Target, an HMA domain-containing protein from Moraxella: MSVKTLVFGIDGMTCNACVNGVTKAIMAVDGVVSCEVSLDDALATVGFDDELTNELALKQAVADAGYEVD

Starting binder, a nanobody: QVKLQESGGGLVQPGGSLRLSCASSVPTIRFKFMGWYRQAPGKQRELVAGIYRSGTILYADSVKGRFTISRDDAKNTVFLQMNSLTTEDTAVYYCNAVRLDDDSVDFYWGQGTQVTVSS

This is the structural model for those sequences.
Amino acid sequence: MSVKTLVFGIDGMTCNACVNGVTKAIMAVDGVVSCEVSLDDALATVGFDDELTNELALKQAVADAGYEVD
Amino acid sequence: QVKLQESGGGLVQPGGSLRLSCASSVPTIRFKFMGWYRQAPGKQRELVAGIYRSGTILYADSVKGRFTISRDDAKNTVFLQMNSLTTEDTAVYYCNAVRLDDDSVDFYWGQGTQVTVSS
């Protein structure tokens, strides 16, 4: 397992329900091992196995859930 | 209330084997992910092995070829078979599970089981 860390911005999060929605979308991707979403910083920090997933898949999962990725 | 209970830890000599079990109070098919973490004294907790509901498995590089994770959903239990143990494997081993609900992501942890590899 080769764990990488991705940090990226998310527009449009205004409450904890949005944080939960983003977290759920990311954690649904196989290969994700950790996810922290900051409402105050408008950022997601994701640990993942780069043999199982990648940056594009993670950002697409957030976009598919209805949130705007920076 | 979801409860995870580890068992199977103990004292073993180098080169020996142990099998850890993690019994869940709810059906294991409800979890997106189940896995094993370990923490040695003075070190950060690290992921050792995990199994996704899809059947996808991951291992830390330090345990590949020596440890095997498996899941038995009829018994609501996840196992970690640990072979060829060394003193570097000495740690508290924690069972972890992740459940995705409509409005939340829930993380569950067992209380840990000690594995000690010593002559």

The site spans the target's helical residues N20, T23, K24, M27 and A28, the stretch from V29 to V33, and M1, D49, E51 and L52. The binder's CDR3 lies against the helix, while CDR2 meets the target's D30 loop, M1 and L52.

Residues belong to the binder unless marked as the target's, and numbering is sequential along each chain, not by an antibody scheme. All structures and binding effects here are model predictions, so experiments might show something different. Each mutant is built on and compared with the reference, the best design so far.

## Mutant 1: position 32

Q: K32 in CDR1 forms a salt bridge with target D30, rests on target A28 and hydrogen-bonds to its backbone. Should I expect K32V to leave binding intact, or alter it?

A: Alter it, for the better, in the prediction. The valine only grazes target M27 and A28, and L100 loses contact with target M27, so the contacts do not explain the gain. K32V enters the reference.

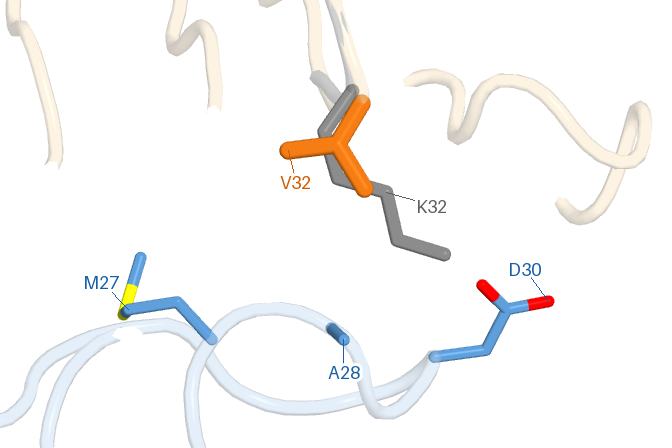
K32V near target M27, A28 and D30, with the old side chain gray, the new one orange and target residues blue. Only one of the repeated predictions is pictured each time, with dashes for its possible hydrogen bonds; the text follows the consensus of the predictions, so the two can differ.

## Mutant 2: CDR2 and CDR3

Q: T56 hydrogen-bonds to target D30 and touches target L52. V98 contacts target M27, L100 contacts target K24 and A28, and D103's backbone bonds to target N20. Is T56V + V98L + L100Y + D103G an improvement or a regression?

A: A large predicted regression. No reliable bound arrangement emerges. Larger side chains at 98 and 100 may crowd the helix, but no single change can be blamed.

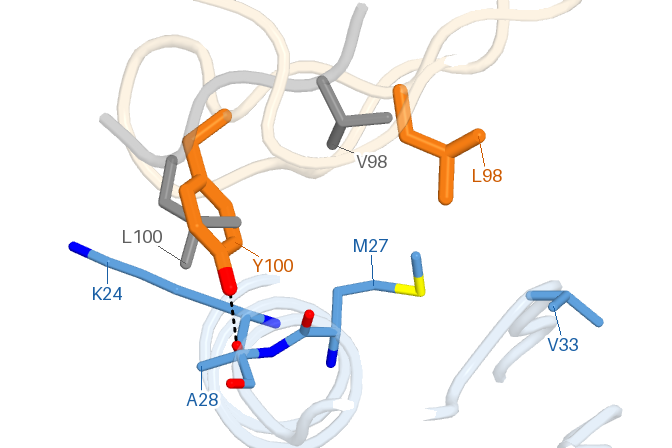
L100Y and V98L with target K24, M27, A28 and V33.

## Mutant 3: CDR2 and position 99

Q: S54 and T56 both hydrogen-bond to target D30, while I57 and R99 have no stable contact. How would you classify binding after S54G + T56I + I57T + R99E: increased, decreased or unchanged?

A: Decreased, as modelled. I56 lies against target D30 and L52, T57 brushes target L52, and G54 and E99 make no lasting contact. Losing both hydroxyls that bond to the target's carboxylate is a plausible cause.

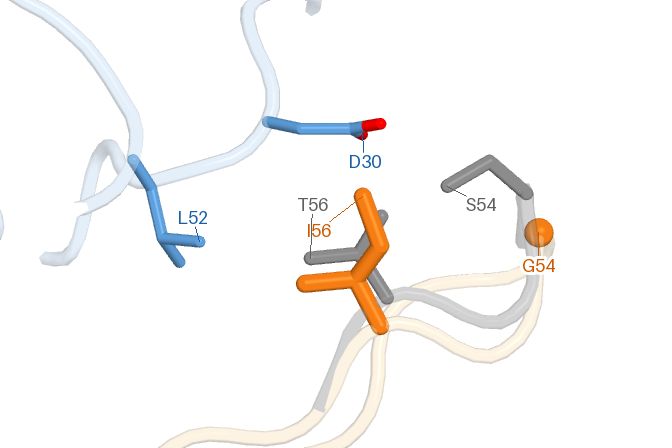
T56I and S54G beside target D30 and L52.

## Mutant 4: position 56 and CDR3

Q: T56 meets target D30 and L52. Along the helix, L100 touches target K24 and A28, D103 target N20, and V105 target T23 and K24. Does T56K + L100W + D103T + V105Q make the binder less effective?

A: Yes, it is predicted to be far less effective. The binder cannot be placed with confidence. New charge, bulk or polarity could each disturb the fit, and their effects cannot be separated here.

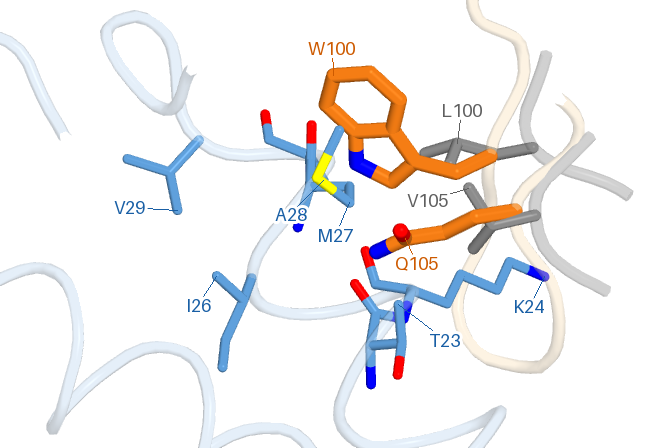
V105Q and L100W, laid onto the reference pose, near target T23, K24, M27 and A28.

## Mutant 5: position 100

Q: L100 in CDR3 sits against target K24 and A28. Should I expect L100I to preserve binding, or shift it?

A: Shift it, for the worse, by the prediction. I100 keeps both contacts and adds target M27, so lost contact is not the explanation. Isoleucine branches closer to the backbone, which may suit this loop less well.

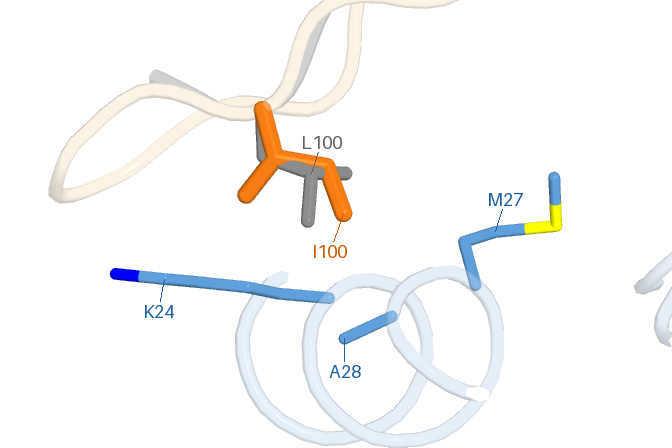
L100I against target K24, M27 and A28.

## Mutant 6: all three CDRs

Q: F33 and R99 have no persistent target partner, T56 engages target D30 and L52, and F107 rests on target M27. Does F33L + T56G + R99E + F107Y improve on the reference or fall behind it?

A: It falls far behind in computed binding. L33 only skims target V32, G56 target D30, and Y107 target M27 and C35, while E99 remains unengaged. Glycine removes both the hydrogen bond and the packing at 56, a likely but unproven contributor.

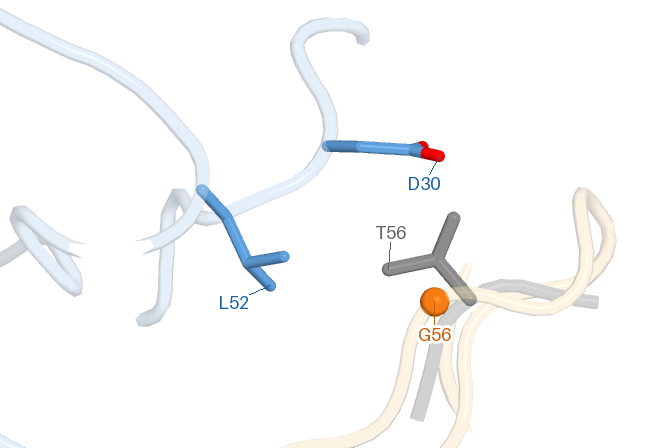
T56G beside target D30 and L52.

## Mutant 7: position 58

Q: L58 in CDR2 nestles against target M1 and L52. Is binding increased, decreased or unchanged with L58R?

A: Sharply decreased, in the model. There is no dependable pose from which to read new contacts. Methionine and leucine offer a hydrophobic surface, which probably cannot accommodate arginine's long, charged side chain.

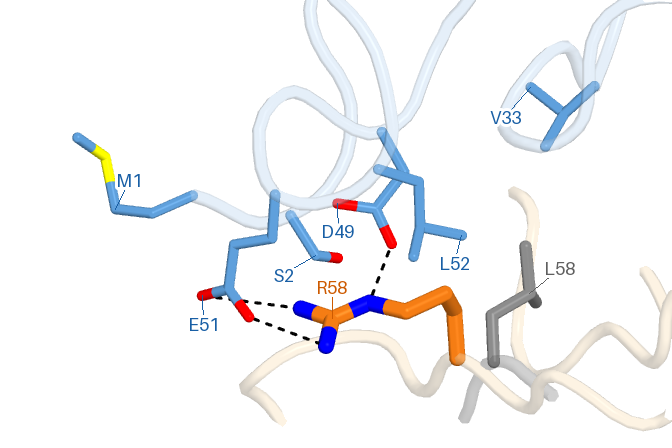
L58R among target M1, V33, D49, E51 and L52.

## Mutant 8: position 56

Q: T56 offers a hydrogen bond to target D30 and packing to target L52. Does T56I alone render the binder less effective?

A: No, it is expected to be about equally effective, and the reference keeps T56. I56 gives up the hydrogen bond but presses against both target residues, so packing apparently can compensate. This shifts suspicion in mutant 3 toward the other changes, particularly S54G.

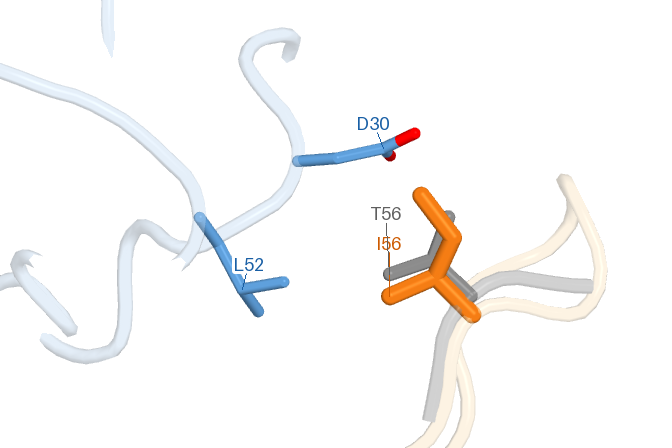
T56I beside target D30 and L52.

## Mutant 9: position 101

Q: D101 hydrogen-bonds to target K24 through its backbone. Should I expect D101E to leave binding intact, or alter it?

A: Leave it essentially intact, as predicted. E101 makes the same bond, which presumably depends little on side-chain length. The change is not kept.

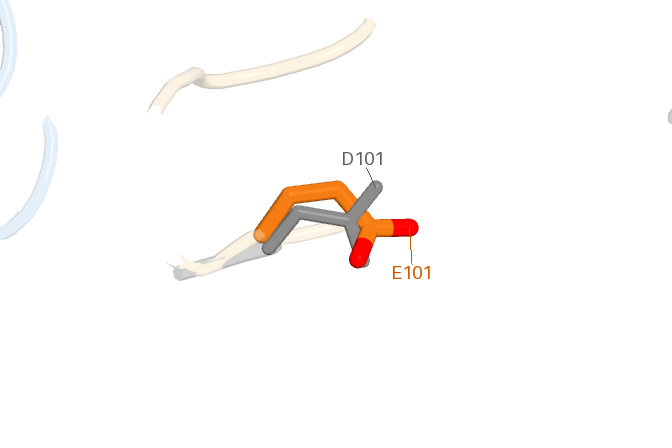
D101E, with no target residue close enough to be drawn.

## Mutant 10: positions 100 and 107

Q: L100 touches target K24 and A28, and F107 touches target M27. For binding, is L100F + F107Y an improvement or a regression?

A: A predicted improvement. F100 spans target K24, M27 and A28, Y107 stays on target M27, and T56 gains packing against target D30. The two rings may cover the helix's nonpolar surface better, though neither can take sole credit. Both changes join K32V in the reference.

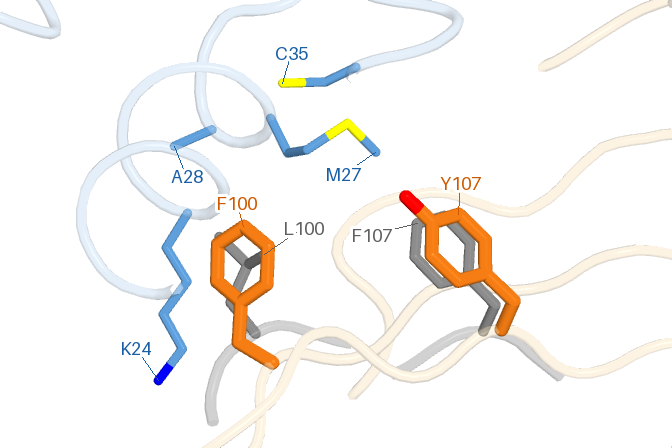
L100F and F107Y with target K24, M27, A28 and C35.

## Mutant 11: positions 102 and 107

Q: D102's backbone bonds to target K24, and Y107 leans on target M27. Would you class binding with D102Q + Y107L as increased, decreased or unchanged?

A: Decreased, by the computation. Q102 keeps the backbone bond, but L107 has no lasting hold on the target. Losing the ring may be the cause, although removing a negative charge near target K24 could also matter.

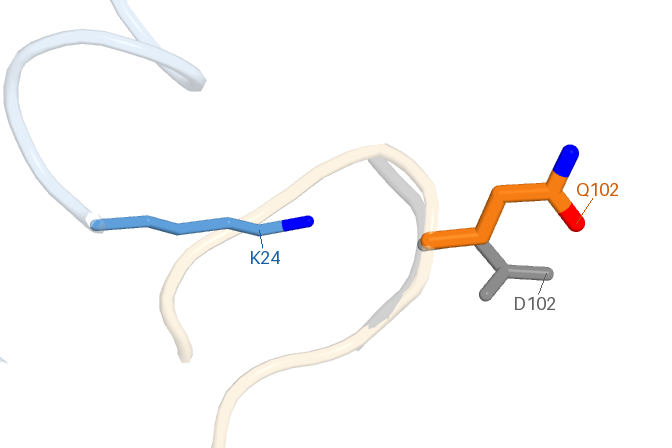
D102Q near target K24.

## Mutant 12: position 58

Q: L58 contacts target M1 and L52. Does L58I weaken the binder?

A: No, modelled binding is about the same. I58 reaches the same partners. Set beside L58R, this suggests that hydrophobic character matters more here than exact branching. The reference keeps L58.

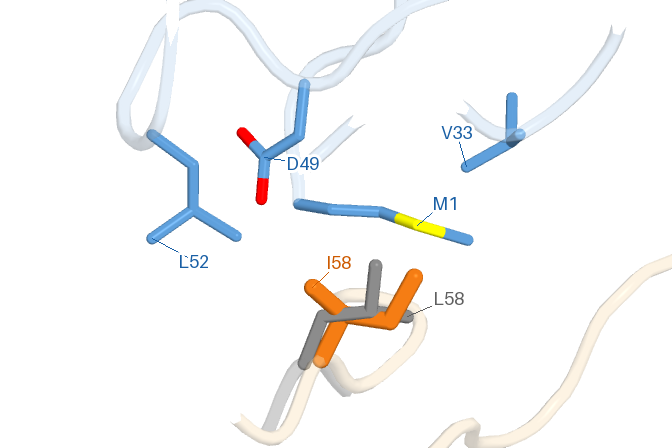
L58I among target M1, V33, D49 and L52.

## Mutant 13: position 56

Q: T56 now lies against target D30 and L52 and still hydrogen-bonds to the former. Should I expect T56K to leave binding as it is, or move it?

A: Move it, much for the worse, in the prediction. K56 touches target D30 without forming a salt bridge, and loses both the hydrogen bond and target L52. Since isoleucine is tolerated, the likelier problem is the lost hydrophobic contact or a poorly accommodated charge.

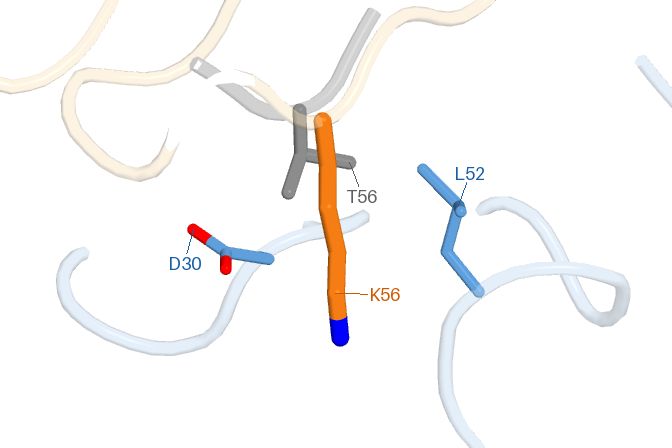
T56K beside target D30 and L52.

## Mutant 14: all three CDRs

Q: The binder's V32, M34, I57 and R99 all lack stable target contacts. Is V32Q + M34E + I57T + R99E a step forward or back from the reference?

A: A step forward in predicted binding. Q32 lightly touches target M27, A28 and D30, T57 grazes target L52, and neither glutamate engages. V105 gains contact with target M27, so the benefit may come indirectly from how the loops settle. No change is isolated, and I57T + R99E also appears in the weaker mutant 3. All four enter the reference.

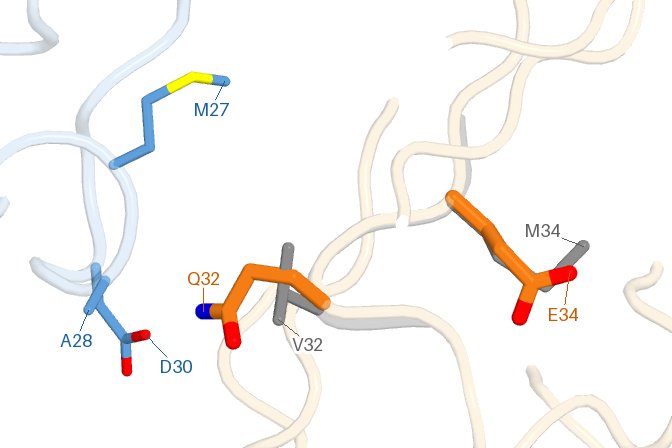
V32Q and M34E with target M27, A28 and D30.

## Mutant 15: position 30

Q: R30 in CDR1 has no regular partner on the target. Does R30S leave binding increased, decreased or unchanged?

A: Roughly unchanged, as computed. S30 is likewise unengaged, which probably explains the tolerance, although V105 loses its contact with target M27. The reference keeps R30.

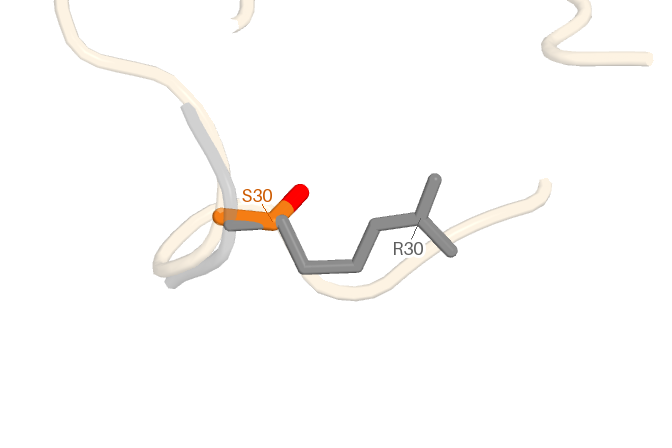
R30S, with no target residue near enough to be drawn.

## Mutant 16: position 52

Q: Y52 in CDR2 lies over target D30 and G31 and hydrogen-bonds to the backbone of target G31 and V32. Does Y52P render the binder less effective?

A: Yes, far less effective, according to the model. No trustworthy complex is found. Proline has neither the aromatic ring nor the hydroxyl, and it may also distort the CDR2 backbone.

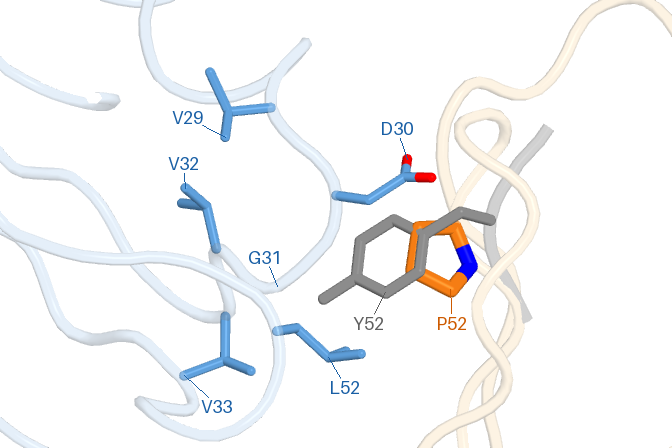
Y52P, laid onto the reference pose, near target D30, G31, V32 and L52.

## Mutant 17: position 100

Q: F100 covers target K24, M27 and A28. Should I expect the reversal F100L to leave binding intact, or alter it?

A: Leave it about intact, by the prediction. L100 reaches the same residues. Q32 gains packing on target A28 and hydrogen bonds to that residue's backbone and to target D30. Meanwhile, V105 and Y107 lose target M27, and T56 loses its packing on target D30. These shifts may cancel, so phenylalanine appears dispensable in this background. The reference keeps F100.

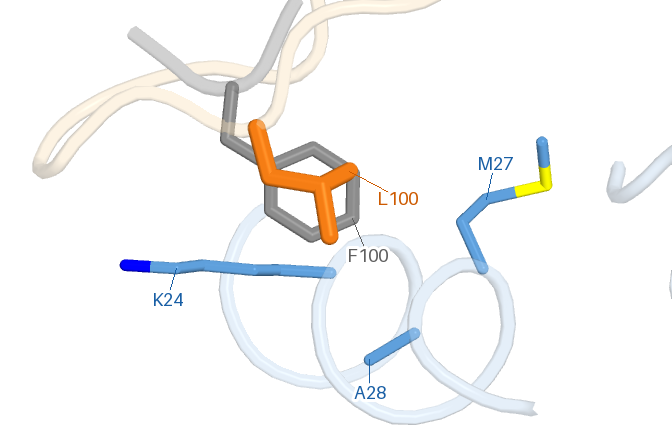
F100L against target K24, M27 and A28.

## What the target wants

The best design is mutant 14, which carries K32Q + M34E + I57T + R99E + L100F + F107Y relative to the start. It is predicted to bind far better than the starting nanobody, and its interface is modelled with confidence.

Final sequence: QVKLQESGGGLVQPGGSLRLSCASSVPTIRFQFEGWYRQAPGKQRELVAGIYRSGTTLYADSVKGRFTISRDDAKNTVFLQMNSLTTEDTAVYYCNAVEFDDDSVDYYWGQGTQVTVSS

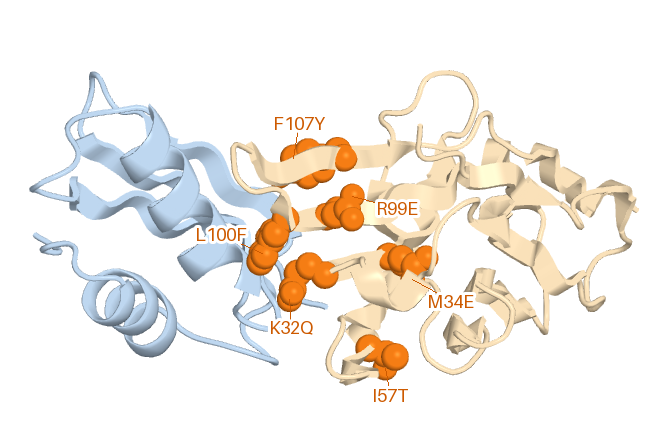
The whole final complex, with the target pale blue, the binder pale orange and side chains that differ from the start as orange spheres.

In CDR2, the predictions favor keeping tyrosine at 52 against the target's D30 to V32 loop, and probably serine at 54 to bond with target D30. Position 56 suits an uncharged, branched residue that reaches target L52, either threonine or isoleucine. Position 58 suits leucine or isoleucine against target M1 and L52. L47, Y59 and D61 also hold target M1, and K64 forms a salt bridge with target E51, but these positions are untested.

Along the helix, the predictions favor nonpolar cover around target M27: phenylalanine or leucine at 100 and an aromatic ring at 107, with V105 alongside. In the final design, D101 bonds to target K24, and D102 and S104 to target N20, all through the binder's backbone. At the edge, the better-scoring designs carry neutral valine or glutamine at 32 in place of lysine.

The predictions argue against proline at 52, lysine at 56, arginine at 58 and isoleucine at 100. With less certainty, since these come only in combinations, they also disfavor glycine at 54 or 56 and leucine at 107. Although target D30 is acidic, lysine is disfavored at both nearby positions where it appears, so fit seems to count for more there than opposite charge.